The target was BamD, an outer membrane protein assembly factor from Cytophagales, and the sequence used may represent a single domain of it. The binding site lay on a helical surface, with aromatic side chains in the middle and charged ones toward either end.

Target sequence: MMALFISSCSNFKKIEKNEDWRVKYEAALNYYNKKDYYRAAILFEQIRPIVRGLPEGEKVEFYLAYCQYNERTYLLASNQFRVL

Starting minibinder, 67 residues: EEEEEEEEEEEEELEAELAYLMREFRRLVRAFASAPADDAEEIAELAEEIEEIPAKIHSLLDKRDAS

The two are predicted to dock like this:
Amino acid sequence: MMALFISSCSNFKKIEKNEDWRVKYEAALNYYNKKDYYRAAILFEQIRPIVRGLPEGEKVEFYLAYCQYNERTYLLASNQFRVL
Amino acid sequence: EEEEEEEEEEEEELEAELAYLMREFRRLVRAFASAPADDAEEIAELAEEIEEIPAKIHSLLDKRDAS
Repeated sequence: MMALFISSCSNFKKIEKNEDWRVKYEAALNYYNKKDYYRAAILFEQIRPIVRGLPEGEKVEFYLAYCQYNERTYLLASNQFRVL
Repeated sequence: EEEEEEEEEEEEELEAELAYLMREFRRLVRAFASAPADDAEEIAELAEEIEEIPAKIHSLLDKRDAS
């Protein structure tokens, strides 16, 4: 029964297609809190232009920046370069 | 003279501190992304500064939202 569960990727694609930025914002926060910074950043990037000028605009910029910071830290740690 | 400013001024100070921290955080993350990958000392210093800010921002957001 390969259809036993909807994968996170499948649910994520539904969220990506949703035009309601509030739905994306809540999902992005859930990914963020689970430390899934990659998916969180994708959603926050989509929301950014919509919430520019709204109170949520600064929060989205903060969350996105922290996602990007964590992804760079992860990349540096996983890179074969000896950077310390 | 005990003036009426206390509650409204405190809210304004919270919003200003939050905005400042968010702006400062983005500045630091931008510097972190621009730092040479082989400059481990600069990377570590920036990371340490960056890691201190999110908890402050989350705390201020929680305080504002809990009211």

All structures and outcomes here were model predictions, so experiments might show different effects on binding.

The binder met the target with two helices joined by a loop. Its Phe25, Val29, Ile50, Pro54 and Ile57 covered a central patch formed by target Phe62, Ala65, Tyr66 and Tyr69. At one end, binder Met22 lay against target Glu58 and Lys59; at the other, binder Phe32 met target Arg72. Each round mutated the template, meaning the best design so far.

Round 1 changed binder Ala37 to Pro and His58 to Glu. Relative to the template, the predicted interaction was neither stronger nor weaker. His58 had touched target Tyr32 and Phe62 and hydrogen bonded to the tyrosine, whereas glutamate kept only the Phe62 contact. In the loop, proline just grazed target Leu76. The bond to Tyr32 therefore seemed dispensable in this combination. Neither mutation was kept.

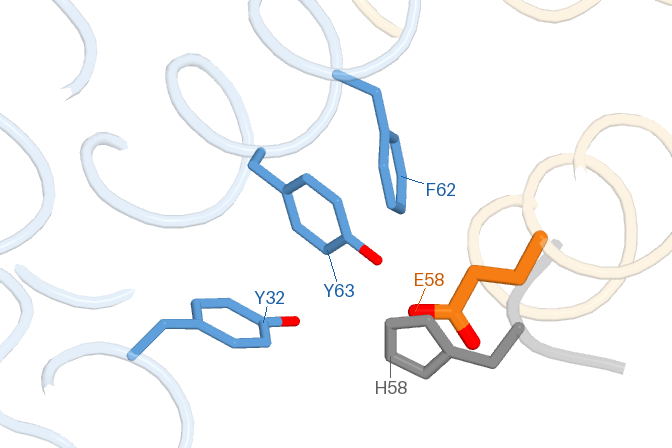
Binder His58 to Glu near target Tyr32, Phe62 and Tyr63, with the old side chain gray, the new one orange and target residues blue. Only one of the repeated predictions is pictured each time, with dashes for its possible hydrogen bonds; some don't hold up in repeat predictions, and the text doesn't count them.

Round 2 combined Ala37 to Ile, Ile50 to Met and Glu51 to Ala. The variant was predicted to be less able to bind and was set aside. Isoleucine reached target Leu76, and methionine preserved the contact with target Tyr69. Alanine, however, could not replace the hydrogen bonds from binder Glu51 to target Tyr66 and Tyr69. A carboxylate pairs well with tyrosine hydroxyls, so this loss was a plausible cause, though it was not isolated.

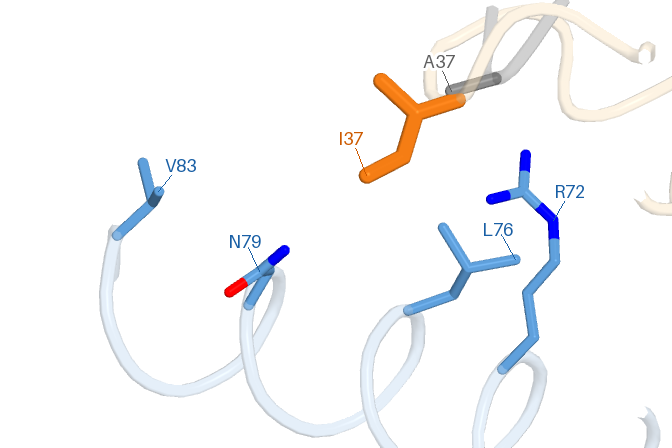
Binder Ala37 to Ile, with target Arg72, Leu76, Asn79 and Val83.

In round 3, Ala33 to Leu appeared to boost computed binding. Near the end of the binder's first helix, alanine had only brushed target Arg72, while leucine rested against both Gln68 and Arg72. These polar target residues have hydrocarbon stems, which the longer, nonpolar side chain probably covered better. Leu33 entered the template.

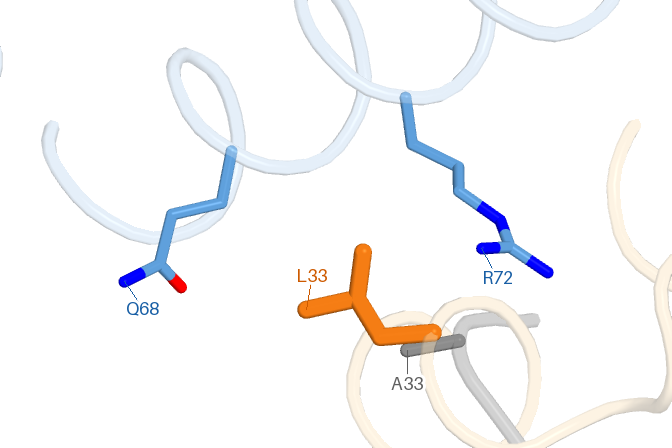
Binder Ala33 to Leu beside target Gln68 and Arg72.

Round 4 introduced Val29 to Ala, Ile43 to Gln and Arg64 to Lys, making the modelled interaction far weaker than the template's. Valine had fitted against target Ala65 and Tyr69, but alanine held neither, and glutamine largely withdrew from target Leu76. Binder Glu51 also lost its hold on target Tyr69. Reduced nonpolar packing probably outweighed any relief from no longer having Arg64's positive charge near target Lys59. The template stood.

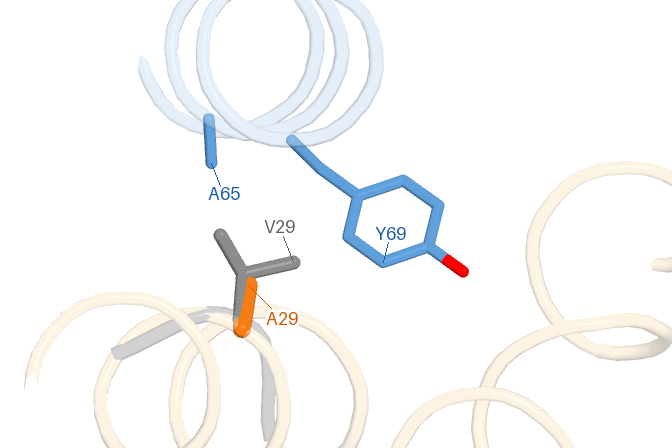
Binder Val29 to Ala opposite target Ala65 and Tyr69.

The Met22 to Arg variant of round 5 was expected to be far less able to bind. Methionine had lain across target Glu58, Lys59 and Phe62. Arginine formed a salt bridge with Glu58 but left the others, and binder His58 lost contact with target Tyr32 and Phe62. An ion pair, which must compete with water, was apparently a poor exchange for packing around an aromatic ring. Met22 stayed.

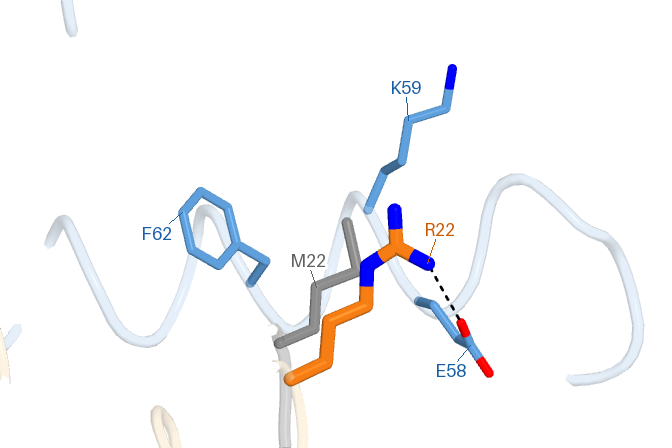
Binder Met22 to Arg, with target Glu58, Lys59 and Phe62.

Round 6 paired Arg26 to Met with Leu61 to Phe, which appeared to improve predicted binding. Methionine kept arginine's contact with target Glu61 and added Ala65. On the second helix, phenylalanine kept leucine's contact with target Lys59 and added Phe62. Nearby, binder Leu18 reached target Glu58, and binder Arg64 traded its proximity to Lys59 for a salt bridge with that glutamate. Broader nonpolar coverage and better charge pairing may both have helped, but neither mutation could be credited alone. Both joined the template.

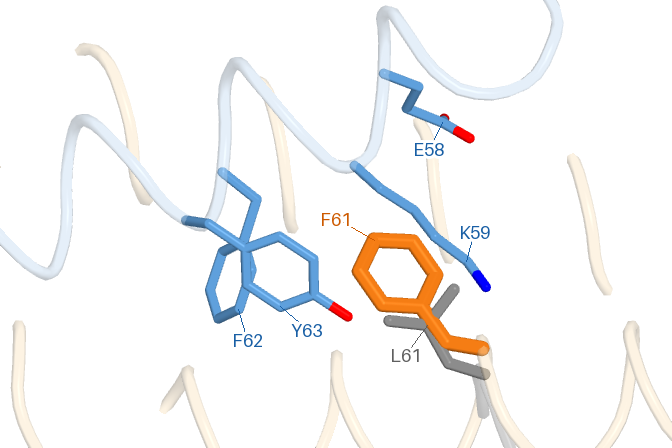
Binder Leu61 to Phe near target Glu58, Lys59, Phe62 and Tyr63.

Round 7 changed Phe32 to Asp, Leu33 to His and Ile57 to Asp. The computed interaction was far weaker than that of the template, which was retained. The original side chains had covered target Phe62, Gln68, Tyr69 and Arg72. The variant could not be placed reliably on the target, so its contacts were unknown. The cost of burying charged aspartates against aromatic rings offered a likely explanation.

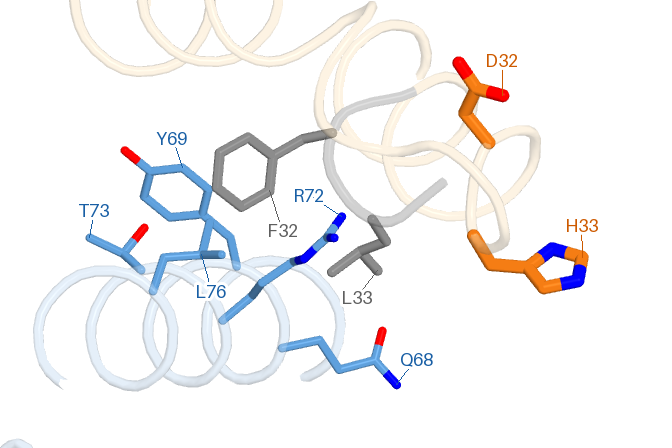
Binder Phe32 to Asp and Leu33 to His, overlaid on the template's pose, with target Gln68, Tyr69 and Arg72.

Round 8 tried Met22 to Ser, Ala37 to Pro and Pro54 to His, and the variant was predicted to bind less well. Histidine preserved proline's contacts with target Phe62 and Tyr66 and hydrogen bonded to Tyr32, while the loop proline met target Phe81. Serine, though, lost methionine's contacts with target Glu58 and Phe62. As in round 5, this suggested a need for a substantial nonpolar side chain at binder position 22. Nothing was carried forward.

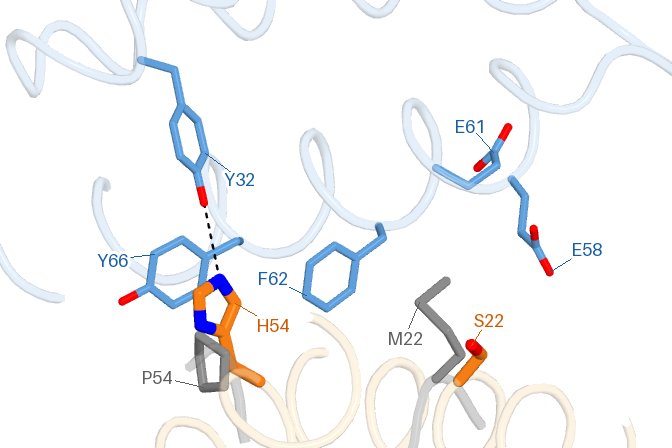
Binder Pro54 to His and Met22 to Ser, with target Tyr32, Glu58, Phe62 and Tyr66.

In round 9, Met26 to Gln with Arg64 to Lys appeared to compromise modelled binding, and both were dropped. Lysine maintained the salt bridge to target Glu58. Glutamine, similar to methionine in size but polar, lost target Ala65 and scarcely reached Glu61. The contacts thus pointed to binder position 26 as the likelier cause.

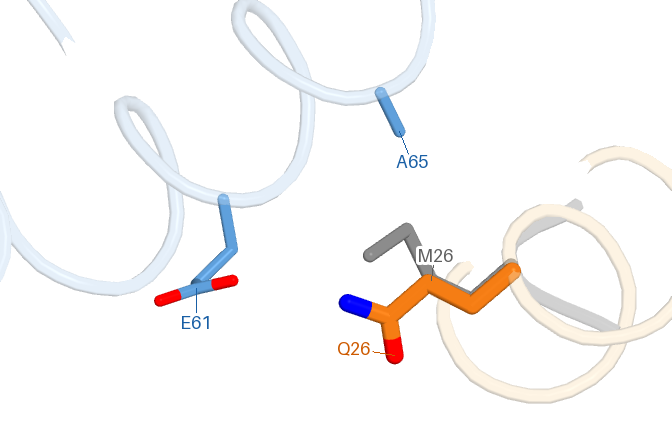
Binder Met26 to Gln beside target Glu61 and Ala65.

Round 10 brought Phe25 to Met and Glu51 to Asn, leaving the predicted interaction about as strong as the template's. Methionine still covered target Phe62 and Tyr66, though no longer Ala65. Asparagine kept a hydrogen bond to target Tyr69 but lost the one to Tyr66. Preserving each position's nonpolar or hydrogen bonding character may have been enough. The template was unchanged.

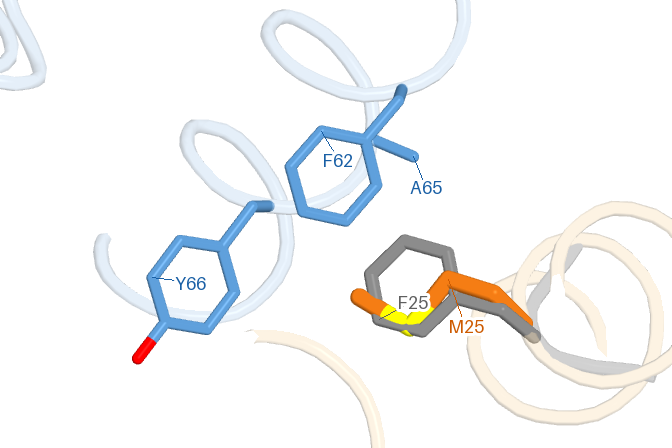
Binder Phe25 to Met facing target Phe62, Ala65 and Tyr66.

The round 11 variant, Ala37 to Val with Pro54 to Leu, was expected to be much less able to bind and was discarded. Local contacts explained little: valine skimmed target Leu76, and leucine met target Phe62 and Tyr66 as proline had. Elsewhere, binder Leu18 lost target Glu58, Met26 lost target Ala65, and Phe32 lost its backbone hydrogen bond to target Arg72. Replacing a compact proline within a helix may have shifted how the whole binder sat.

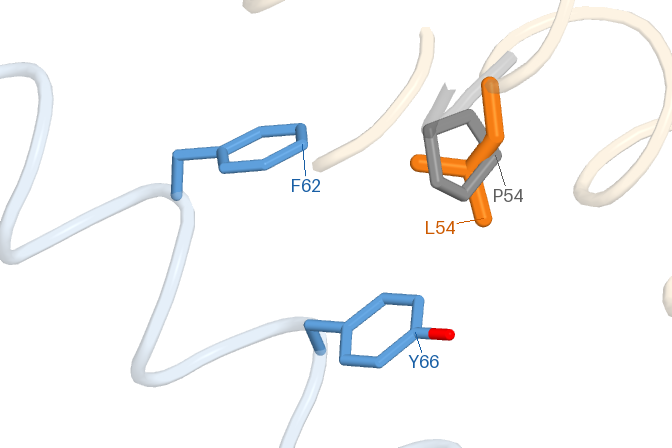
Binder Pro54 to Leu, with target Phe62 and Tyr66.

Round 12 combined Phe25 to Tyr, Phe32 to Ser and Phe61 to Gln, which appeared to compromise computed binding severely. Tyrosine kept the contacts with target Phe62, Ala65 and Tyr66. Serine hydrogen bonded to target Arg72 but no longer covered Tyr69, and glutamine let go of target Lys59 and Phe62. Removing the rings at binder positions 32 and 61 was the probable cost. The template stayed as it was.

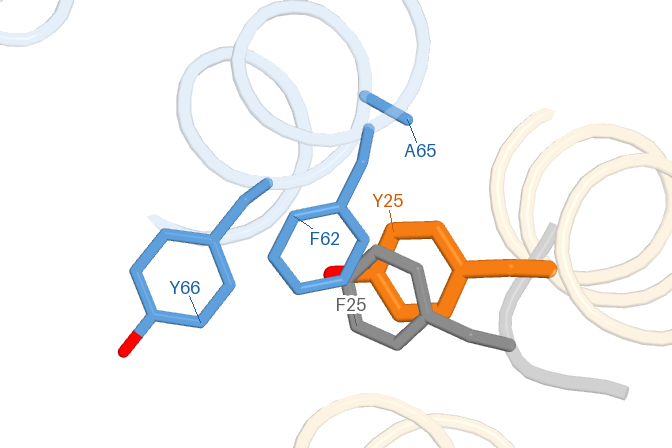
Binder Phe25 to Tyr facing target Phe62, Ala65 and Tyr66.

In round 13, Leu18 to Phe made the predicted interaction weaker than the template's. At the edge of the interface, both side chains leaned on target Glu58, so the contacts did not explain the difference. Leucine was retained.

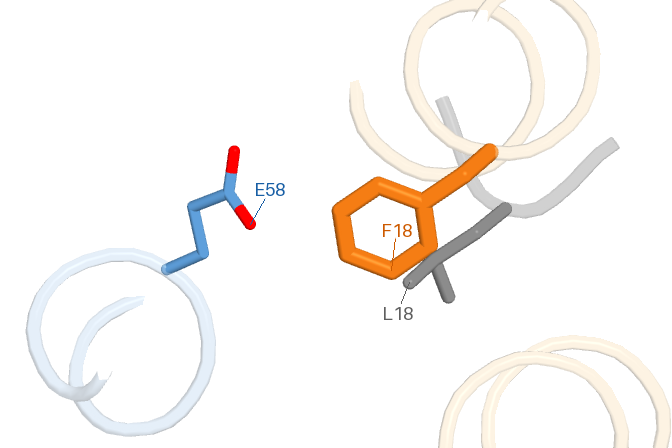
Binder Leu18 to Phe beside target Glu58.

Round 14 changed Glu2 to Ser, Glu11 to Ala and Ile43 to Leu. This variant was predicted to be better able to bind and became the template. Binder positions 2 and 11 made no lasting target contact before or after, and leucine met target Leu76 just as isoleucine had. The contacts left the gain unexplained, although a closer fit from leucine's different branching or less repulsion within the binder's acidic first stretch was possible.

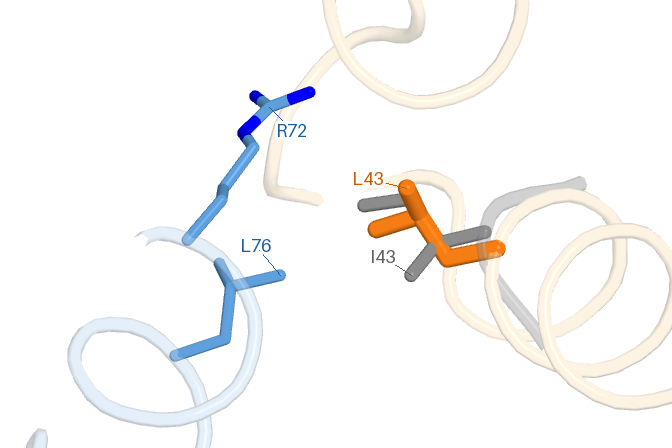
Binder Ile43 to Leu near target Arg72 and Leu76.

In round 15, Asp65 to Gly appeared to weaken modelled binding and was not adopted. Near the end of the binder's second helix, aspartate had formed a salt bridge with target Lys59, whereas glycine made no stable contact. Losing that charge pair probably mattered, and glycine's flexibility may also have frayed the helix.

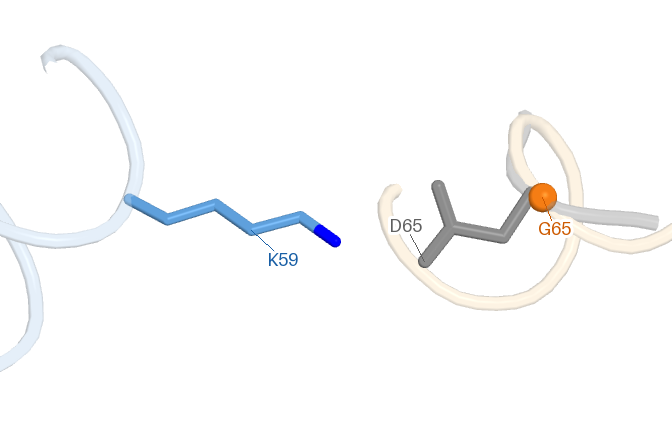
Binder Asp65 to Gly beside target Lys59.

Round 16 changed Glu7 to Lys, leaving the predicted interaction about level with the template's. Neither residue engaged the target from this position early in the first helix, which probably explained why reversing the charge mattered so little. Glu7 remained.

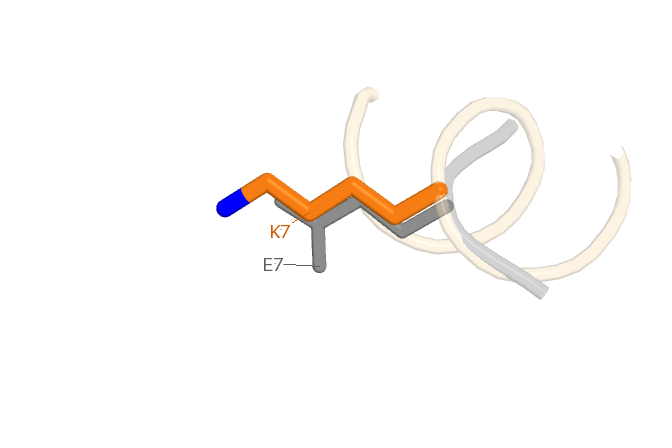
Binder Glu7 to Lys, with no target residue near enough to be drawn.

The best design was the template from round 14, carrying Glu2 to Ser, Glu11 to Ala, Arg26 to Met, Ala33 to Leu, Ile43 to Leu and Leu61 to Phe. It was predicted to bind far better than the starting design, with a confidently modelled interface.

Final sequence: ESEEEEEEEEAEELEAELAYLMREFMRLVRAFLSAPADDAEELAELAEEIEEIPAKIHSLFDKRDAS

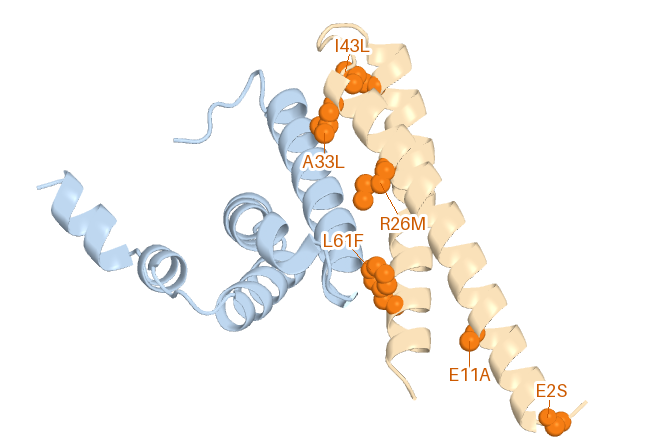
The final complex, with the target pale blue, the binder pale orange and side chains that differ from the start shown as orange spheres.

Overall, the predictions favored continuous nonpolar coverage of target Phe62, Ala65, Tyr66 and Tyr69. The binder supplied it with methionines at 22 and 26, valine at 29, isoleucines at 50 and 57, proline at 54 and phenylalanines at 25, 32 and 61, although methionine was tolerated at 25. Leucine at 33, the only gain traced to a single mutation, extended that surface to target Gln68 and Arg72, while leucine at 43 covered target Leu76.

Around this core, the favored design had a hydrogen bonding side chain at binder position 51 for the target's tyrosines, leucine at 18 and a positive charge at 64 for target Glu58, and aspartate at 65 for target Lys59. The predictions disfavored arginine at 22, phenylalanine at 18 and glycine at 65. With less certainty about each position, because the mutations came in groups, they also argued against replacing Pro54 or putting small, polar or charged side chains into the core, even where a new hydrogen bond formed.